Biochemist: This site mixes exposed leucines with lysines and many acidic side chains, so a binder has to cover grease while satisfying charges of both signs. The target is a globin domain-containing protein from Tylenchina, and the binder is a nanobody, numbered sequentially rather than by an antibody scheme.

Target: MSIFKKLRKPGKESTKAKVPSPEPSLKQLDARMGLQSYRDFYSLKNYWKAVDRKKSEAAYLFFLSYLKQNPDNVKLYPKLKNVDINKISQDTADPGFETMAANYLKLFDDVITAVEETPADCSDACSRLIAVGKIHRAKVSGITATQFQDMEKPFIDTISEILQDRFNDKAENLFRKFFQFCLKYLIEGLNS

Starting nanobody: EVQLVESGGGLVQPGGSLRLSCAASGFFIDLFYTYWVRQAPGKGLEWVSEIRGIRGTTKYPDSVKGRFTISRDNAKNTLYLQMNSLRPEDTAVYYCAKRRRASGPGGFDYRGQGTLVTVSS

Structure prediction before any mutation:
Amino acid sequence: MSIFKKLRKPGKESTKAKVPSPEPSLKQLDARMGLQSYRDFYSLKNYWKAVDRKKSEAAYLFFLSYLKQNPDNVKLYPKLKNVDINKISQDTADPGFETMAANYLKLFDDVITAVEETPADCSDACSRLIAVGKIHRAKVSGITATQFQDMEKPFIDTISEILQDRFNDKAENLFRKFFQFCLKYLIEGLNS
Amino acid sequence: EVQLVESGGGLVQPGGSLRLSCAASGFFIDLFYTYWVRQAPGKGLEWVSEIRGIRGTTKYPDSVKGRFTISRDNAKNTLYLQMNSLRPEDTAVYYCAKRRRASGPGGFDYRGQGTLVTVSS
């Protein structure tokens, strides 16, 4: 009789009785992120897990979409001077294209990681983005803020394609705000 | 402004073949999932093939597997459906489609006007 009572599981007995800290709701999110709360960032990170599981495909899709939608941007990048974007395929190796695609996806992943490490202070994420902006000013002759701004549609299109049926108005809003955060500090670096 | 324009339909005898074309504009077919669907007289839409974005991976339902082949010419931004060993039950209006972002389950938000395939002796 009493063994069956011990085996009956009330809901979250240990958490309700012990007053444990709420997991994501205790963390504050730096307002510079432009998201309403850490809970929103936590949702963004969970969507991003699906992108990261397909990171090679996501990097390729993002950067090829960027160049195809903005073909005049190709000529600005030294690593792409010999690239014909019409001949790039999912299995075709172009070292300049592949390096840049991987680097941009890694940048977004590094920013998300840096914010998660210190959600209340995203200074490290901001510094990483500023440094990338400075490198582009130094290495990409003729670059302006327009080239970073041109990345938003390809970025959102990539997330939408990877997430498929999971992509909804909430996911779109979170990723647009995340991109605008990245864009702000990329441009600050570009202009510094 | 996504636009899709199907062509290549017509009358064909059972056992015959047809190749359908879909000219796409407003997006790059090598980057996004695209589909062929059909609507037989008096019936709802039926999925008949899919090609996945960059990877080019294809899928078919059992009803057409081995007889239909989806392909694309990325330089022309054109999707194709090769239909072999056609049967009277393949008679339908055929559409190419692209999912609109965040449009929900089972929705093909962009499609063309369709092209009629009639399989009859």

Structural biologist: All the structures and binding outcomes here are predicted, not measured. We compare each variant with the reference, the best design so far. Replacements are always in the binder, and their contact partners are in the target.

Biochemist: Binder D30 forms a salt bridge with target K68, I54 rests against Y60, L61 and Q90, and A102 against F167 and N168. What does D30Y/I54H/A102M do to the strength of the complex?

Structural biologist: It is predicted to weaken it greatly. No reliable binding geometry emerges, so contacts cannot tell us which replacement is responsible.

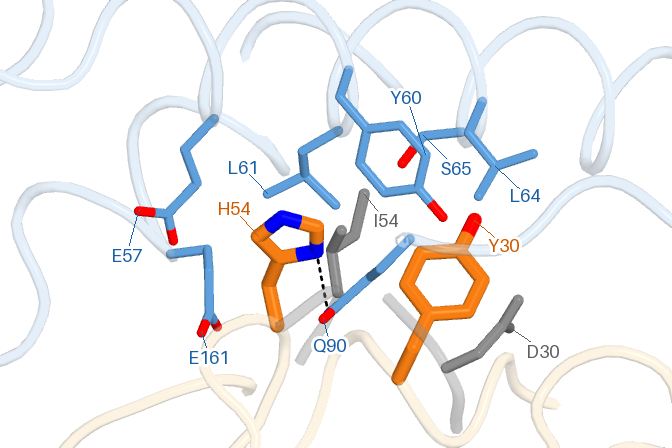
I54H and D30Y near target Y60, L61 and L64, with old side chains gray, new ones orange and target residues blue. Dashes in these pictures mark polar contacts in a single prediction; the description keeps to bonds found in a majority of the models.

Biochemist: D30E/G53P/A102G revisits two of those positions and adds G53, which has no stable partner. Does binding survive intact?

Structural biologist: Yes, and predicted binding improves greatly, making this the reference. The binder shifts. E30 keeps the K68 salt bridge and adds packing there, P53 grazes L61 and E161, and G102 grazes F167, D169 and E172. Glutamate's reach, a stiffer CDR2 loop or a more pliable CDR3 could each contribute.

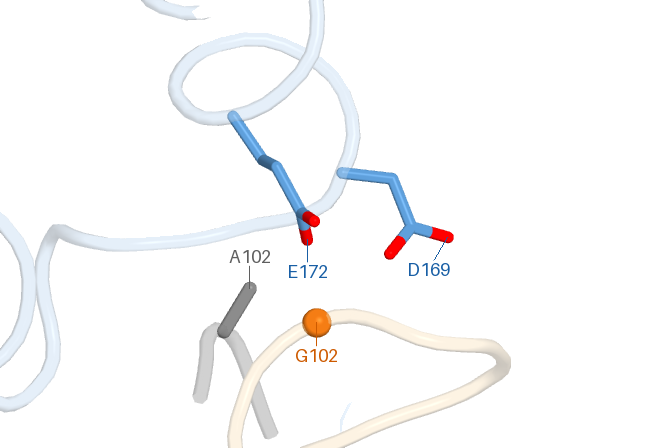
A102G near target D169 and E172, with the old binder overlaid on the new pose.

Biochemist: Binder F32 lies against D157 and E161, R99 packs against Q164 and hydrogen-bonds to its backbone, and G107 has no lasting contact. Would F32H/R99K/G107A hurt the binder's grip?

Structural biologist: Yes, it is expected to weaken binding. In a shifted pose, H32 hydrogen-bonds to E161 but leaves D157, K99 pairs with D165, and A107 stays unengaged. The new polar contacts may not repay the lost packing.

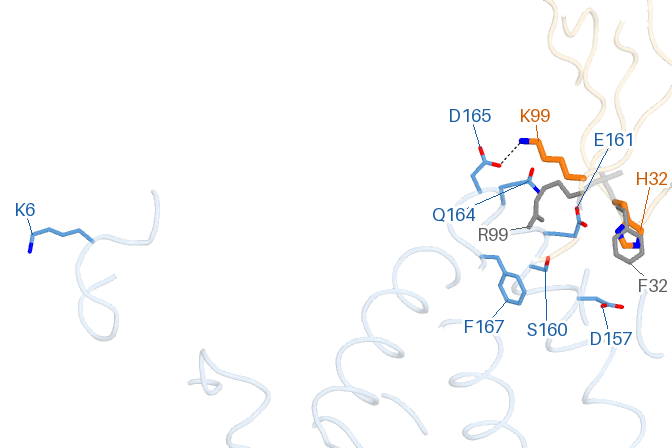
R99K and F32H near target D157, E161, Q164 and D165.

Biochemist: Binder L31 covers L61, L64 and S65, and Y35 hydrogen-bonds to Q164. R101 lies against I156, S160 and F167 and pairs with D157, though close to the positive K153 and R176. Can L31R/Y35Q/R101N be regarded as beneficial?

Structural biologist: No, it is predicted to be highly detrimental, with no dependable pose. Putting a charge on the leucine patch is a plausible cause, but so is shortening the other two side chains.

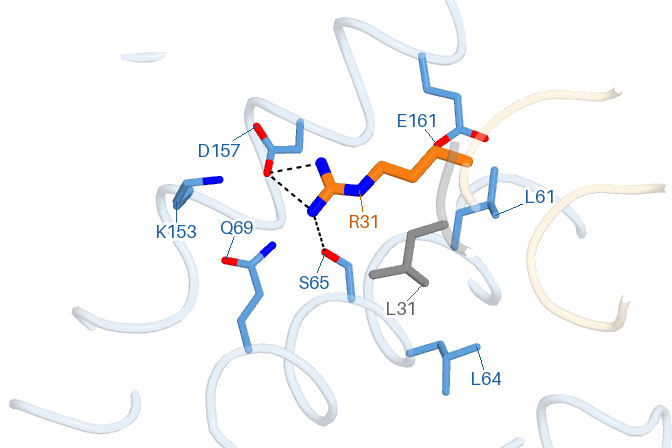
L31R near target L61, L64 and S65.

Biochemist: Of binder G104, P105 and G106 in CDR3, only the proline brushes the target, at D169. What does G104Y/P105V/G106T do to the complex?

Structural biologist: It weakens it in the model. The binder moves, with Y104 skimming D169, V105 skimming F167 and N168, and T106 finding no partner. The loop may lose a favorable shape for little return.

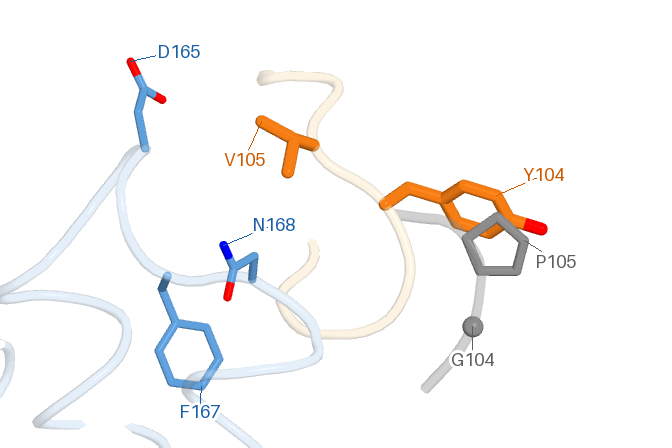
P105V and G104Y near target F167 and N168, with the old binder overlaid on the new pose.

Biochemist: Binder I54 now rests on L61, T57 has no regular partner, and P105 brushes D169. Does binding survive I54L/T57E/P105D intact?

Structural biologist: Yes, and it is predicted to improve, so this becomes the reference. L54 reaches both L61 and Q90, while binder E57 and D105 make no persistent contact. Leucine's branching may fit better, although its contribution is not isolated.

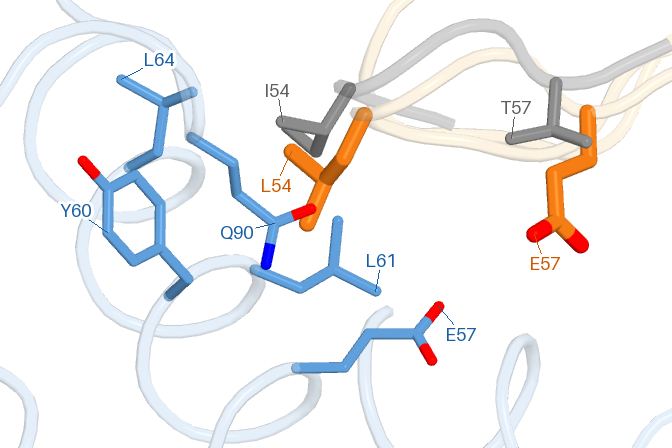
I54L and T57E near target Y60, L61 and Q90.

Biochemist: Binder F28 leans on K68 and Q69, L54 on L61 and Q90, and D109 is unengaged. Would F28W/L54Y/D109M hurt the grip?

Structural biologist: Yes, modelled binding weakens. W28 keeps the same partners, and M109 finds none. Y54 meets target E57, Y60 and Q90, with a backbone hydrogen bond to Q90, while binder P53 settles against L61. These contacts do not readily explain the decline.

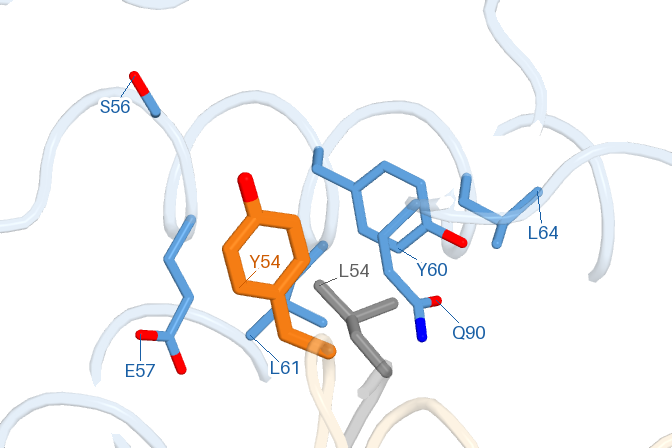
L54Y near target E57, Y60, L61 and Q90.

Biochemist: Binder Y33 lies against E161 and Q164, with a backbone hydrogen bond to E161. G104 grazes N168, and G107 lacks a partner. Is Y33V/G104I/G107S beneficial for engagement?

Structural biologist: No, it is computed to be detrimental. V33 keeps the hydrogen bond and Q164 but loses packing on E161, and neither I104 nor S107 engages. As the pose shifts, binder Y35 loses its Q164 bond and R101 leaves I156. Valine may be too small to support that arrangement.

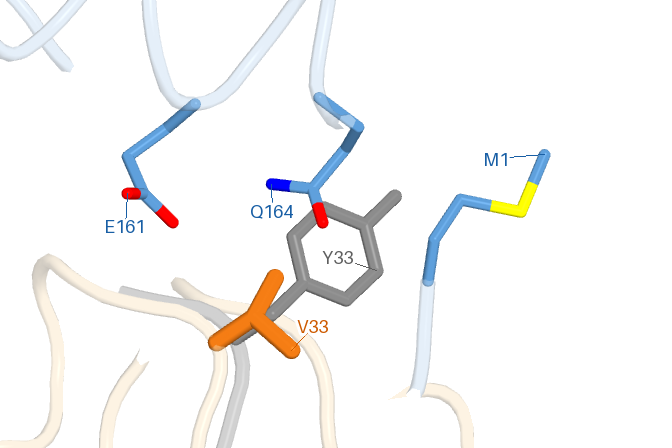
Y33V near target E161 and Q164.

Biochemist: E30D/Y33R/G104S starts from those same Y33 and G104 contacts, plus the salt bridge from binder E30 to K68. What does it do to the strength of the complex?

Structural biologist: It lowers the predicted strength. D30 retains the bridge, R33 hydrogen-bonds to E161 and Q164, and S104 meets N168. But the binder repositions, breaking Y35's bond to Q164 and R99's bridge to E161, which may outweigh the local gains.

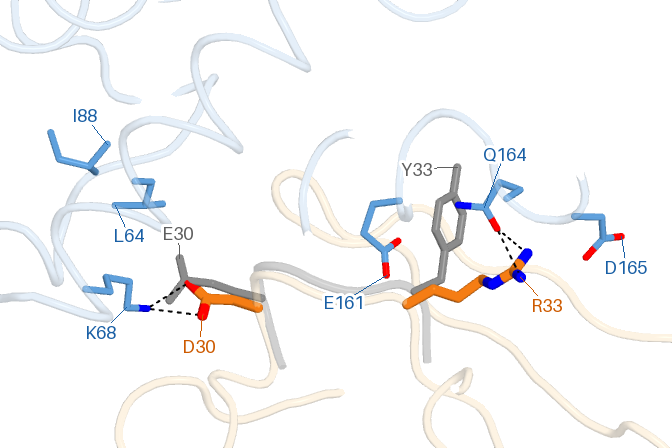
Y33R and E30D near target K68, E161 and Q164.

Biochemist: Binder R52 pairs with target E57, close to the like-charged K54, while binder E50 and D105 have no stable partners. Does binding survive E50Y/R52Y/D105Q intact?

Structural biologist: No, it is predicted to weaken sharply. Neither tyrosine engages, Q105 only brushes D169, and the altered pose costs Y35 its Q164 bond. The arginine's salt bridge may be worth having despite the nearby lysine.

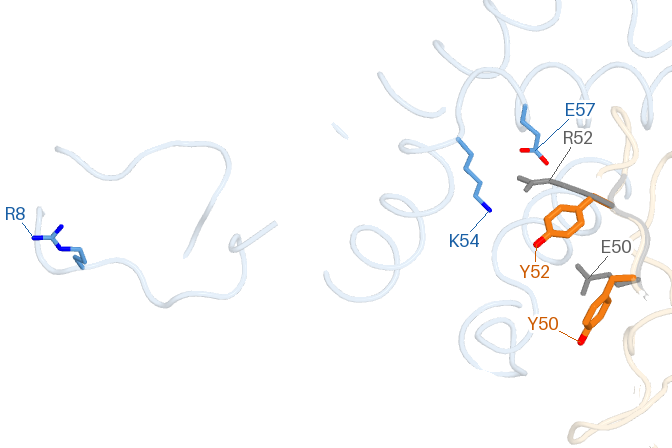
R52Y and E50Y near target R8, K54 and E57.

Biochemist: Binder E30 pairs with K68, R55 rests on Q90, and K59 is unengaged. Would E30W/R55Y/K59E hurt the grip?

Structural biologist: Yes, much weaker binding is expected. W30 and L31 pack against K68, Y55 scarcely reaches Q90, and F28 leaves Q69. E59 gains a salt bridge to target R8, apparently too little to offset the lost K68 bridge and other contacts.

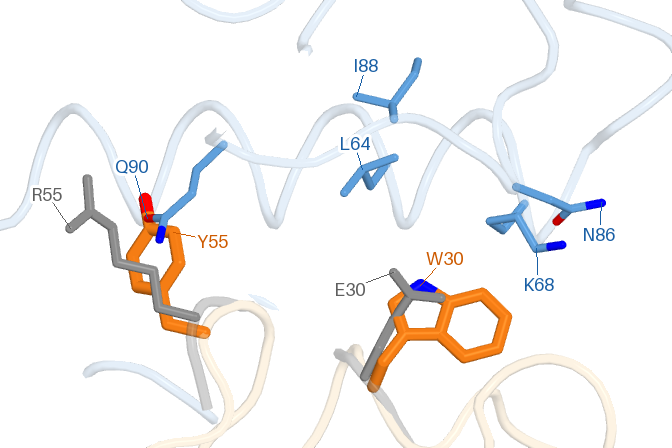
E30W and R55Y near target K68 and Q90.

Biochemist: Binder F28 covers K68 and Q69, E30 pairs with K68, and G107 has no lasting contact. Can F28N/E30F/G107L be regarded as beneficial?

Structural biologist: No, the prediction is strongly detrimental. The binder shifts, F30 lies on L64, N28 merely grazes K68, and L107 grazes K5. R99 also loses its E161 bridge. Giving up both aromatic cover and an opposite charge at K68 probably contributes.

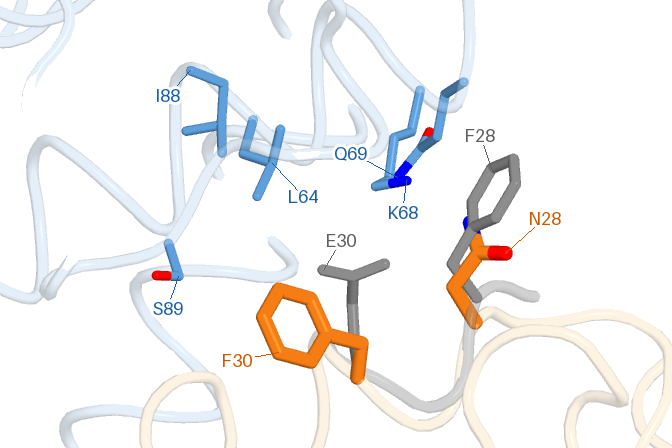
E30F and F28N near target L64, K68 and Q69.

Biochemist: Binder P53 skims L61, L54 meets L61 and Q90, and D105 lacks a partner. What does restoring the starting residues, P53G/L54I/D105P, do to the complex?

Structural biologist: It weakens it greatly in the model. G53 brushes E161, I54 meets Y60, L61 and Q90, and P105 meets D165. Binder R99 gains a D165 bridge but loses its bond to the S160 backbone, F32 leaves E161, and Y35 loses its Q164 bond. These loop positions may help place other side chains.

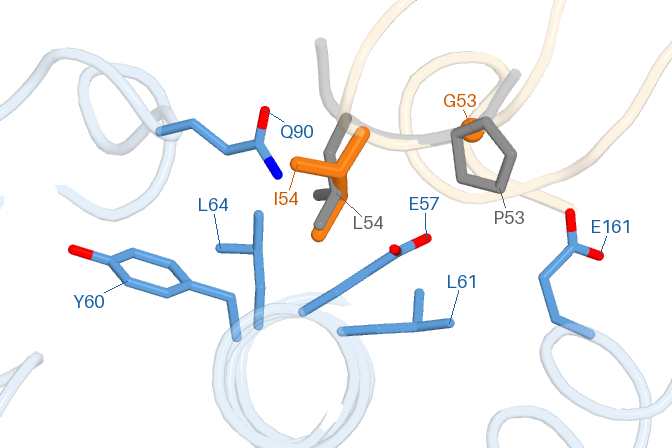
L54I and P53G near target Y60, L61, Q90 and E161.

Biochemist: Binder F32 covers D157 and E161, and R55 rests on Q90. R99 hydrogen-bonds to S160, pairs with E161 and lies along Q164. Does binding survive F32Y/R55T/R99L intact?

Structural biologist: No, predicted binding weakens. In a shifted pose, Y32 adds hydrogen bonds to Q69 and D157, and R101 pairs with E161. However, L99 disengages, T55 hardly reaches Q90, F28 leaves Q69, and Y35 loses its Q164 bond. Leucine cannot reproduce arginine's polar network, a likely cost.

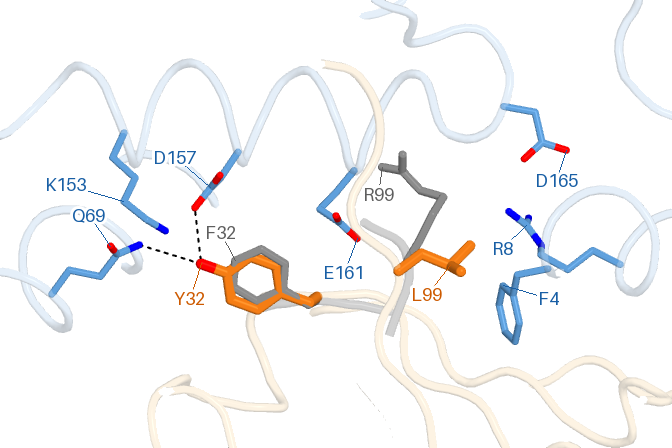
R99L and F32Y near target Q69, D157 and E161.

Biochemist: With binder F32 on D157 and E161, R52 paired with target E57, and L54 on L61 and Q90, would F32L/R52H/L54V hurt the grip?

Structural biologist: Yes, severely, by prediction. L32 retains only E161, H52 hydrogen-bonds to target E57 while R55 takes over the bridge, and V54 meets Y60, L61 and Q90. Y35 loses its Q164 bond and R101 leaves I156, suggesting that the smaller side chains seat the binder less well.

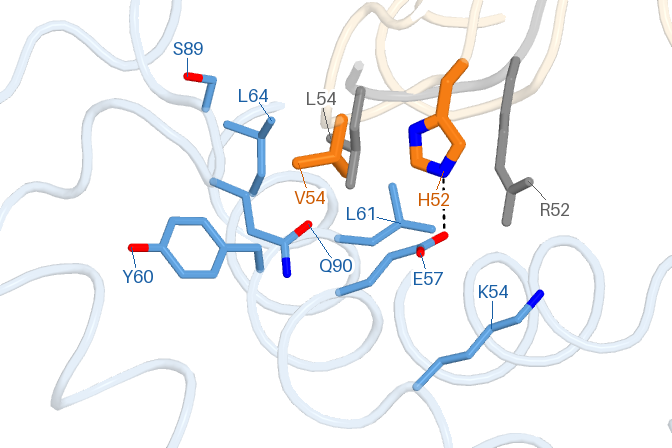
L54V and R52H near target E57, Y60, L61 and Q90.

Biochemist: Binder A97 is unengaged, R99 holds S160, E161 and Q164, and G102 skims F167, N168, D169 and E172. Is A97V/R99Q/G102W beneficial for engagement?

Structural biologist: No, it is predicted to be very detrimental. Without a trustworthy pose, I can only suggest that glutamine forfeits a useful charge and tryptophan crowds a close approach.

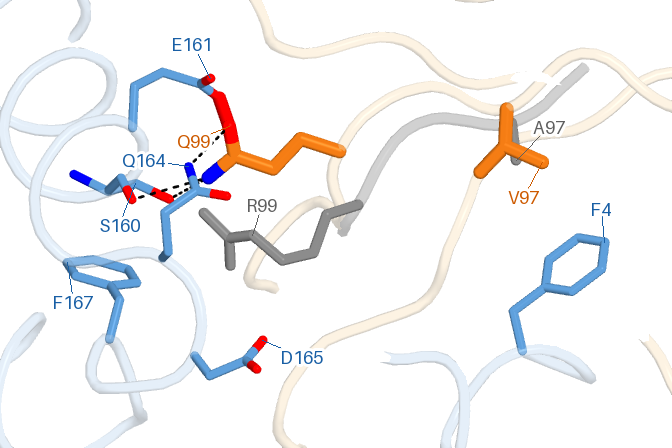
R99Q and A97V near target S160, E161 and Q164.

Biochemist: Which design is best overall?

Structural biologist: The one carrying D30E/G53P/A102G and I54L/T57E/P105D. Its predicted binding is far better than the starting nanobody's, and its interface is confidently modelled.

Final nanobody: EVQLVESGGGLVQPGGSLRLSCAASGFFIELFYTYWVRQAPGKGLEWVSEIRPLRGETKYPDSVKGRFTISRDNAKNTLYLQMNSLRPEDTAVYYCAKRRRGSGDGGFDYRGQGTLVTVSS

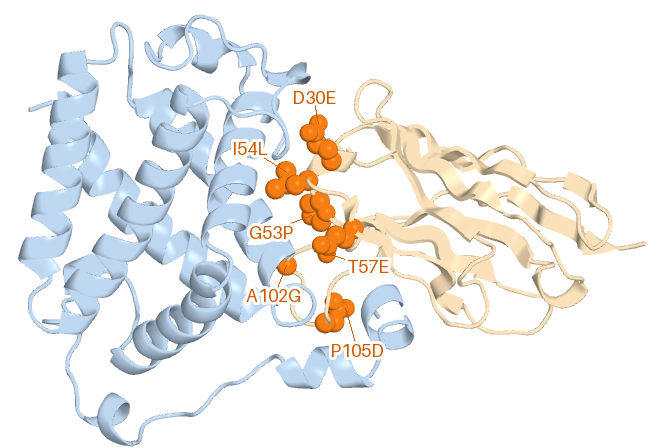
The whole final complex, with the target pale blue, the binder pale orange and side chains that differ from the start as orange spheres.

Biochemist: So what does this target want from a binder?

Structural biologist: The predictions favor binder leucines at 31 and 54 over the patch around target L61, with aromatic F28 and acidic E30 sharing K68. Along the target's stretch from D157 to Q164, they favor aromatic F32 and Y33, a hydrogen bond from Y35, and long, positive R99 and R101. Binder R52 pairs with target E57, R55 lies on Q90, and framework V37 and W47 cover L7. P53 and G102 may help shape the loops.

They disfavor variants that put an aromatic at binder position 30, charge at 31 or bulk at 102, or that remove arginine from 52, 99 or 101. Because replacements come in groups, each preference is an inference. Check the whole interface too: several variants gain a local contact, lose others elsewhere, and are predicted to bind less well.